The target is a bacterial proline--tRNA ligase, possibly a single domain of it: MGILEAKEYLKKWGRDRDVLEFNQSSATVEEAAKAANVEPARIAKTLAFRDKENGAMLIVTAGDVKIDNAKFKKEFGFKARMLSHEETFEITGHPVGGVCPFGLKSDIPVYLDVSLKRFKTVLPACGSGNSAIELTCEELELYAKSKRWVDACR

The starting design is a 69-residue minibinder: DEEAALREFKYILSMPYNVAKDPEDAKELLREILEEARRAGDERRYRVAEFILENFDEYFELMKRYNLR

Structure prediction before any mutation:
């Protein structure tokens, strides 16, 4: 449940020991940036959306961007519709504020937004609202089992 | 549960922050959330969405504080 599943999953690459656990909330981009002492843009957020066929999908984005509805529709062929708090937890196994593509409860597609490529490293959450891990885009691509890079944000 | 209500409040504010392009789009999204909650019988979500929509001008500026990751 949450961080334990993310850590167990990350053991495959020996990165479970690199999961940061803060003594303060990192559930928002601003809070995580403060806790990790990095710029907000490097805080990766993992957003959950309704997938036309499978019910759910994840997009990992930089912390300073938002979904662009036209780009999203061009990329996926449907309108962006975020999942509810409850659905996100039930599908991912991770609480909101700690959603990440690691140790997912369900087999759902994960996409990475090109906004992340501006940085040498980014910091996604690891299944709790006080956790993060610092990854290169290449590591994130591999560990997330991502389907592809997308350009869906502004 | 006060904590559960606060979590729902923060999450519903984060939704238009991430996907709405302007205040009118944010209102439309909140109306959709309200209707989905009503159909699902999700009383907490319904009342939170209703409260935010009824006080939209006040809470629109707060959305940026709830950029959840």
């Amino acid at each position: 449940m949450g961080i334990l599943e993310a850590k167990e999953y990350l053991k495959k690459w020996g990165r479970d020991r690199d999961v940061l656990e803060f003594n303060q909330s990192s559930a928002t981009v601003e809070e995580a940036a403060k806790a990790a002492n990095v710029e907000p843009a490097r805080i990766a957020k993992t957003l959950a959306f309704r997938d036309k066929e499978n019910g759910a999908m994840l997009i990992v984005t930089a912390g300073d961007v938002k979904i662009d509805n036209a780009k999203f529709k061009k990329e996926f062929g449907f309108k962006a519709r975020m999942l509810s708090h409850e659905e996100t937890f039930e599908i991912t196994g991770h609480p909101v504020g700690g959603v990440c593509p690691f140790g997912l409860k369900s087999d759902i597609p994960v996409y990475l937004d090109v906004s992340l490529k501006r940085f040498k490293t980014v910091l996604p959450a690891c299944g709790s609202g006080n956790s993060a891990i610092e990854l290169t885009c290449e590591e994130l691509e591999l560990y997330a089992k991502s389907k592809r890079w997308v350009d869906a944000c502004r | 549960d006060e904590e559960a209500a606060l979590r729902e409040f923060k999450y519903i504010l984060s939704m238009p922050y991430n996907v709405a392009k302007d205040p009118e789009d944010a209102k439309e999204l909140l109306r959709e959330i309200l209707e989905e909650a009503r159909r699902a019988g999700d009383e907490r979500r319904y009342r939170v969405a209703e409260f935010i929509l009824e006080n939209f001008d006040e809470y629109f500026e707060l959305m940026k504080r709830y950029n959840l990751r």

The site spans helices, strands and loops of the target. The binder's first helix lies along target M82 to H85 and reaches target K66 and I67, while its second helix faces the basic target residues K79 and R81. Its C-terminal tail sits against target S26 to V29 and K45. All structures and binding outcomes here are computed, and none has been measured. Edits are always to the binder, and the starting design is the first running best.

Trial 1 makes Y11L and D25T. In helix 1, Y11 hydrogen-bonds to the backbone of target L83 and rests against target L83, S84, H85 and V96. In helix 2, D25 grazes target N69. Does the pair compromise recognition of the target? Yes, predicted recognition is severely compromised, and the edits are dropped. The variant has no reliable placement. Losing the tyrosine's ring and hydroxyl is a plausible cause, though D25T may contribute.

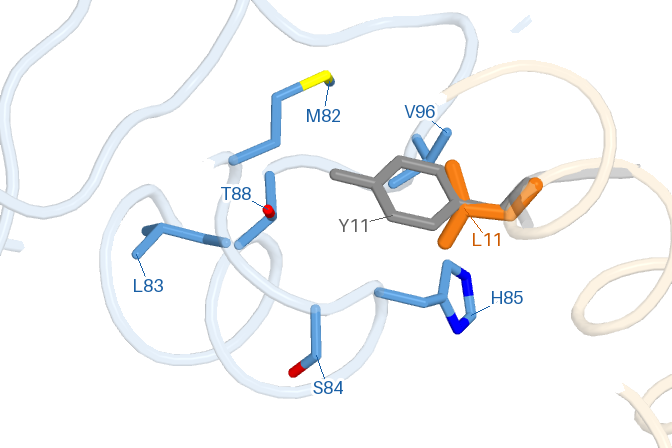
Y11L, laid onto the earlier design's pose near target L83, H85 and V96, with the old side chain gray, the new one orange and target residues blue. The close-ups each come from a single predicted structure, whose polar contacts are dashed; a bond that most other predictions lack is treated as absent in the text.

Trial 2 makes R7I in helix 1 and R65E in helix 3, where the arginines only brush target H85 and T28, respectively. Would you say this hurts or helps binding? It helps, by prediction, and both edits enter the running best. I7 settles against target H85, and binder E8 gains a hydrogen bond to that histidine. E65 stays marginal, and binder R69 loses its packing against target T28. A compact nonpolar neighbor may suit the histidine ring, but neither edit is tested alone.

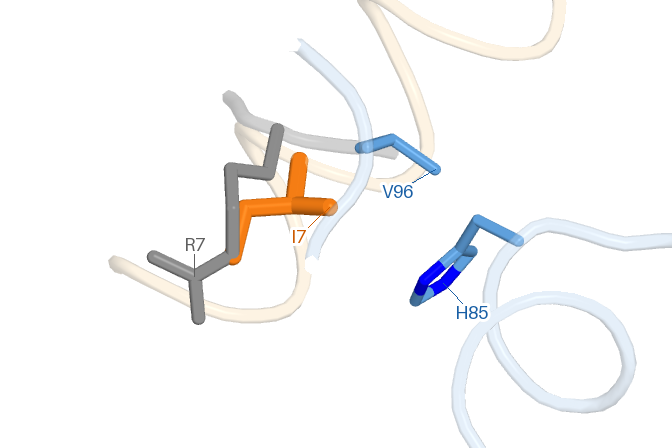
R7I beside target H85 and V96.

Trial 3 makes I7E and Y17D in helix 1, replacing side chains that lean on target H85 and K66, respectively. Would this variant hurt the binder's grip? Yes, it is expected to weaken binding greatly, and it is discarded. No dependable pose emerges. Both edits trade nonpolar surface for a carboxylate, which may undo the packing.

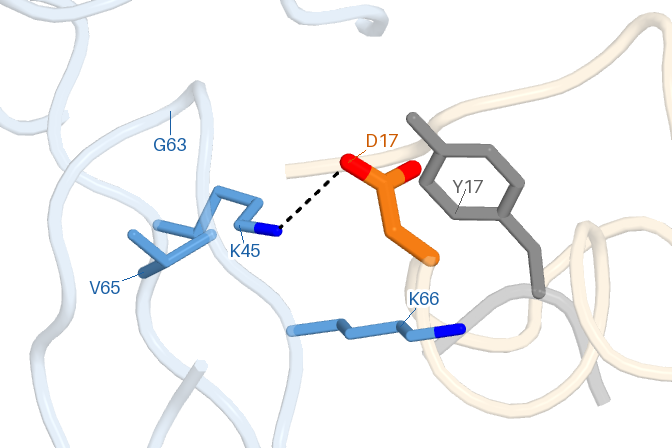
Y17D near target K45, G63, V65 and K66.

Trial 4 makes E36V and R69A. In helix 2, E36 forms a salt bridge with target R81. The terminal R69 lies among target S26, A32, K45 and A125, with hydrogen bonds to target S26, A27, T46 and S131. If the running best acquired these edits, which way would binding move? Downward, the prediction says, so neither is kept. V36 has no stable contact. A69 retains a backbone bond to target A27 and touches target T28, but loses the arginine's other contacts. The losses at either position probably outweigh a new salt bridge from binder R45 to target E86.

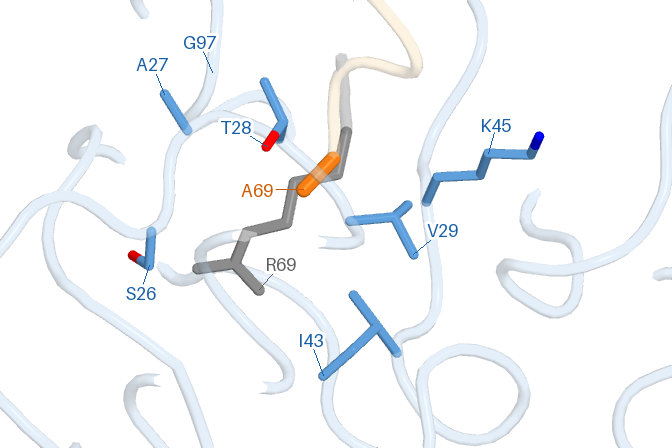
R69A among target S26, A27, T28 and K45.

Trial 5 pairs Y11L with A20D. Y11 sits on target L83 to H85 and V96, and the loop residue A20 bonds through its backbone to target R154. Does the binder bind better with these edits? No, predicted binding is far worse, and the running best stands. The variant cannot be placed with confidence. Y11L has now fared badly with different partners, which casts suspicion on the leucine.

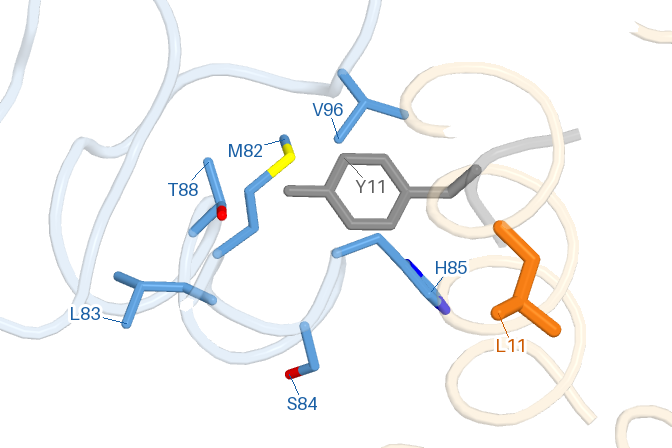
Y11L, overlaid on the earlier design's pose, with target M82 to H85, T88 and V96.

Trial 6 makes E8T and F9L in helix 1. E8 touches and hydrogen-bonds to target H85, close to the like charge of target E86, while F9 has no lasting target contact. Can you tell whether this variant binds less or more avidly than the running best? Much less avidly, as modelled, and it is set aside. There is no trustworthy pose to explain why. The histidine bond may matter, or F9 may support the binder's own fold.

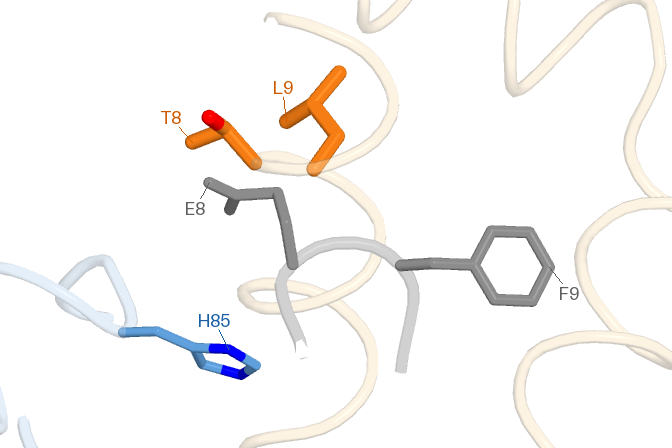
E8T and F9L with target H85.

Trial 7 makes Y11S and N67T. Y11 still lies along target L83 to H85. In the tail, N67 rests on target V29, pairs backbones with it, and hydrogen-bonds to target K45 and the backbone of target G63. Do these edits compromise recognition? Yes, computed recognition falls sharply, and neither carries forward. No convincing pose is found. Serine and threonine may be too short to reach the old partners, though their effects cannot be separated.

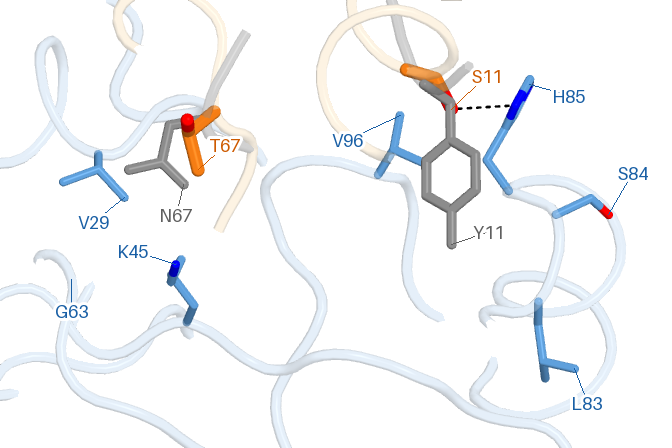
N67T and Y11S with target V29, K45, G63, L83 and H85.

Trial 8 makes E36Q and L68Y. E36 pairs with target R81, and the tail's L68 touches target A27. Does this hurt or help binding? It is predicted to hurt, so the running best is unchanged. Y68 spreads over target A27, T28 and V96, but Q36 makes no persistent contact. As in trial 4, removing the charge at position 36 accompanies a decline, suggesting that its salt bridge is useful, although the bulkier tyrosine could also be responsible.

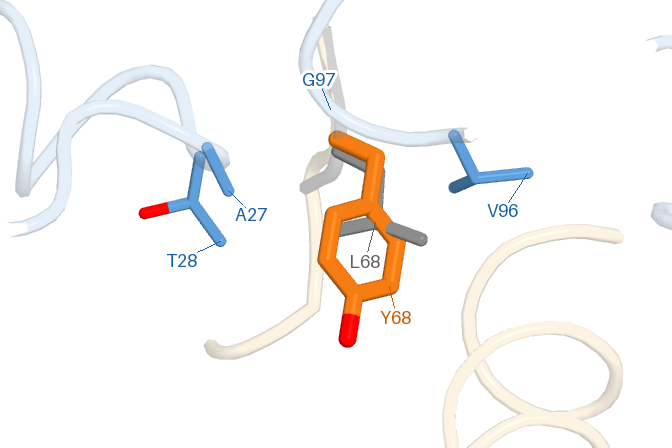
L68Y beside target A27, T28, V96 and G97.

Trial 9 makes K21E and L62I. The loop residue K21 skims target R154, and L62 in helix 3 has no regular target partner. Would this variant hurt the binder's grip? No, it is expected to improve it, and it becomes the running best. E21 lies against target N69 and hydrogen-bonds to its side chain and backbone, despite the nearby acid of target D68. Binder R45 gains a salt bridge to target E86. The bonds from E21 are the likeliest explanation, but I62, still without steady contact, could act indirectly.

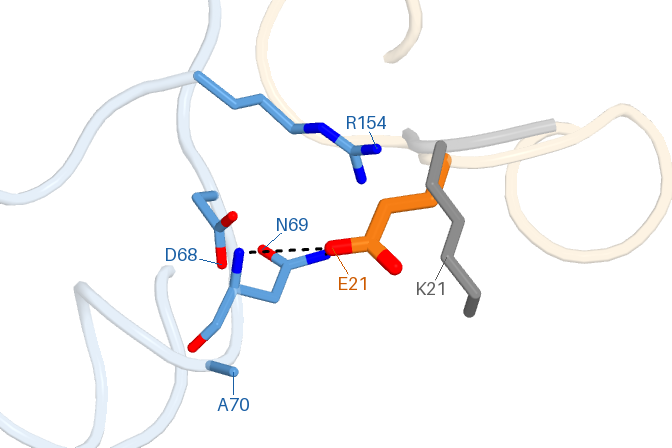
K21E near target D68, N69, A70 and R154.

Trial 10 makes Y11E and Y17F. The first tyrosine covers target L83 to H85 and V96, and the second leans on target K66. Supposing the running best took both edits, where would binding go? Steeply downward, by prediction, so both are dropped. F17 preserves the contact with target K66. E11 engages only target H85, while binder I7 and E8 lose their hold on that histidine. This points to the loss of Y11, which seems to seat this part of the helix.

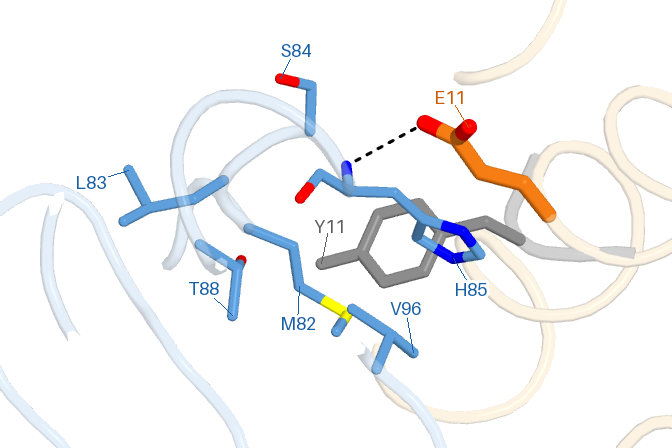
Y11E with target L83, S84, H85 and V96.

Trial 11 makes N67H and R69K in the tail. N67 bonds to target V29, K45 and G63, and R69 reaches in among target S26, A32, K45, A125 and S131. Does the binder bind better this way? No, modelled binding is far worse, and the variant is not kept. H67 loses the bond to target G63. K69 loses a bond to target S26 but retains most contacts and adds others, including target I43 and G97. The exact shapes of the amide and guanidinium groups may matter, but the contacts do not explain so large a drop.

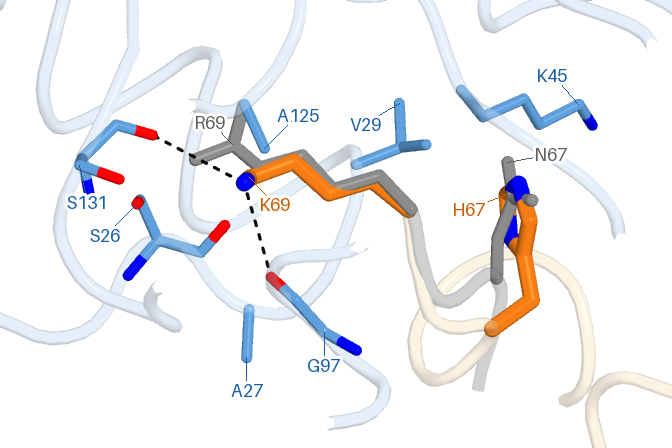
R69K and N67H among target S26, V29, K45, G97 and S131.

Trial 12 makes M15E and P16V in helix 1. M15 rests on target M82, and P16 has no consistent target contact. Would you expect this variant to bind less or more avidly? More avidly, according to the prediction, and both edits join the running best. E15 still meets target M82, and V16 gains no partner. Binder L29 and E32 now engage target R81, binder R45 shifts from target E86 to S84, and binder V19 leaves target I67. Replacing a helical proline may let the binder settle differently, though M15E could share the credit.

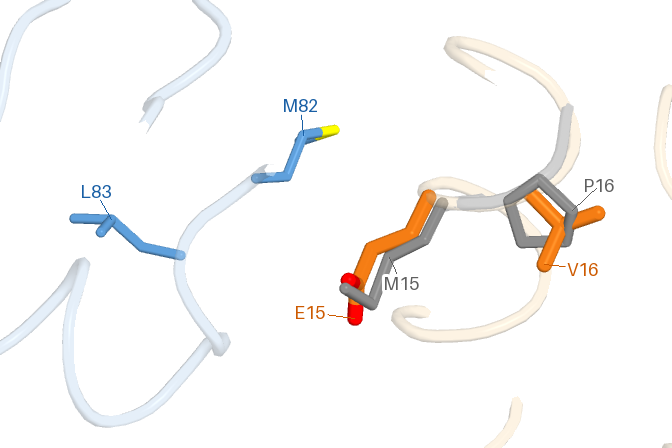
M15E and P16V beside target M82 and L83.

Trial 13 makes E21Q and E32K. E21 bonds to target N69, and E32 in helix 2 forms salt bridges with target K79 and R81. Does this compromise recognition? No, predicted recognition is essentially unaffected, and the running best stays. Q21 keeps hold of target N69 and adds bonds to target I67 and R154, while binder V19 loses its bond to target N69. K32 gives up the bridges and faces the like charge of target K79. Either those bridges matter little or Q21 compensates.

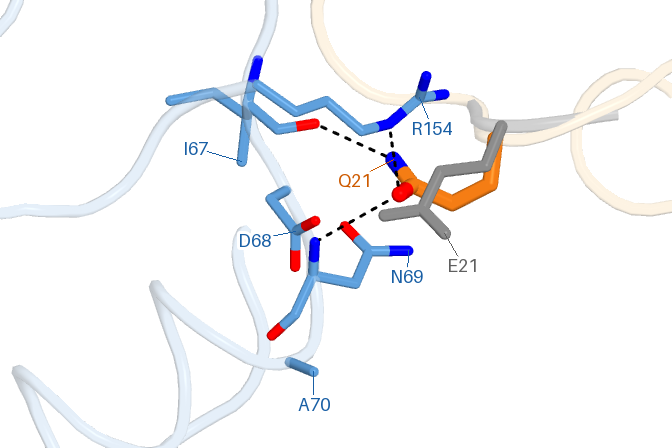
E21Q near target I67, D68, N69 and R154.

Trial 14 makes E8T and N18Q in helix 1. E8 hydrogen-bonds to target H85. N18 bonds to target K45, touches target L47 and pairs backbones with target I67. Is binding hurt or helped? Neither, as computed, and the edits are not adopted. T8 rests against target H85, and Q18 keeps the asparagine's contacts while adding packing against target K45 and M82. Since E8T is tolerated here, F9L becomes the likelier culprit in trial 6, although the surrounding sequence differs.

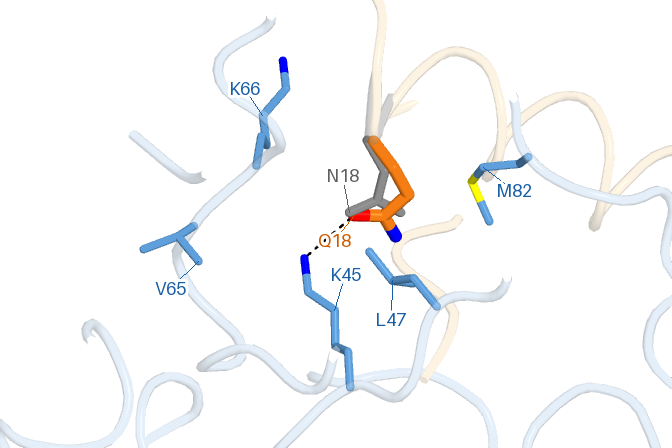
N18Q with target K45, L47 and M82.

Trial 15 makes Y11K and L68Q. Y11 now bonds to target L83 and T88 and lies against target S84, H85 and V96, while L68 touches target A27 and V96. Would this variant loosen the binder's grip? Yes, predicted binding weakens greatly, and it is rejected. K11 touches target H85 and bridges to target E86, and Q68 bonds to target H85 while staying on target V96. Binder I7 and E8 lose that histidine, and binder E15 moves toward it from target M82. The new polar contacts apparently cannot replace the aromatic and aliphatic packing.

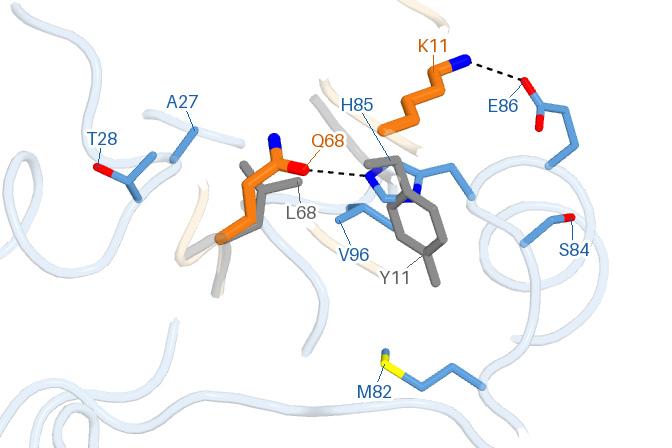
Y11K and L68Q with target A27, H85, E86 and V96.

Trial 16 makes Y17W and E32D. Y17 leans on target K66, and E32 pairs with target K79 and R81. Were the running best to acquire these edits, which way would binding move? Probably nowhere: the prediction stays about level, and neither is retained. W17 still lies against target K66, which gains hydrogen bonds to the backbones of binder W17 and A20. The shorter D32 hardly reaches its partners, so its bridges again seem dispensable or offset.

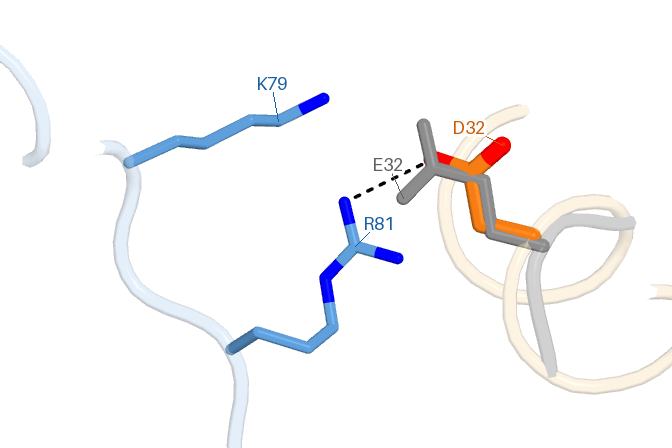
E32D beside target K79 and R81.

The overall best is the design from trial 12, which carries R7I, M15E, P16V, K21E, L62I and R65E. It has a confidently modelled interface and is predicted to bind far better than the start.

Its sequence is: DEEAALIEFKYILSEVYNVAEDPEDAKELLREILEEARRAGDERRYRVAEFILENFDEYFEIMKEYNLR

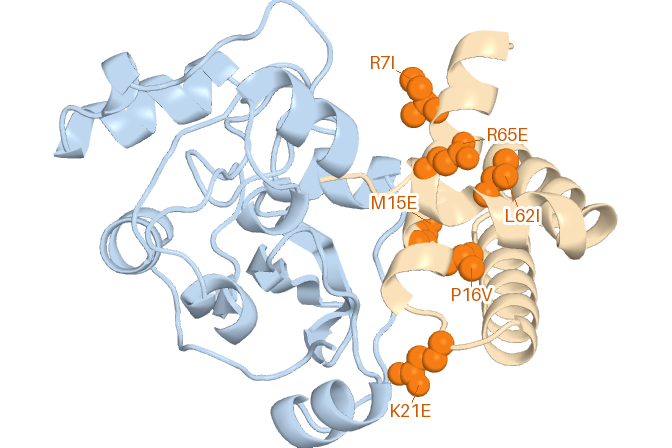
The whole final complex, with the target pale blue, the binder pale orange and side chains that differ from the start as orange spheres.

Against this target, the predictions favor a tyrosine at binder position 11, with its ring against target H85 and V96 and a hydrogen bond to the backbone of target L83. Every variant with leucine, serine, glutamate or lysine there fares far worse, though each carries another edit. They also favor keeping the tail as N67, L68 and R69: an amide that reaches target K45 and G63, an aliphatic group beside target A27, and an arginine by target S26 and S131. An acid at position 36, facing target R81, appears worth preserving too.

The predicted gains, all from paired edits, go with a nonpolar side chain at position 7, a hydrogen-bonding one at 21 facing target N69, and glutamate and valine at 15 and 16. Position 17 appears to accept a different aromatic ring and 18 a longer amide, while 8 and 32 allow some variation. The predictions argue against placing acids at both 7 and 17, against assuming that lysine can stand in for the terminal arginine, and, more tentatively, against replacing F9 merely because it lacks a target contact.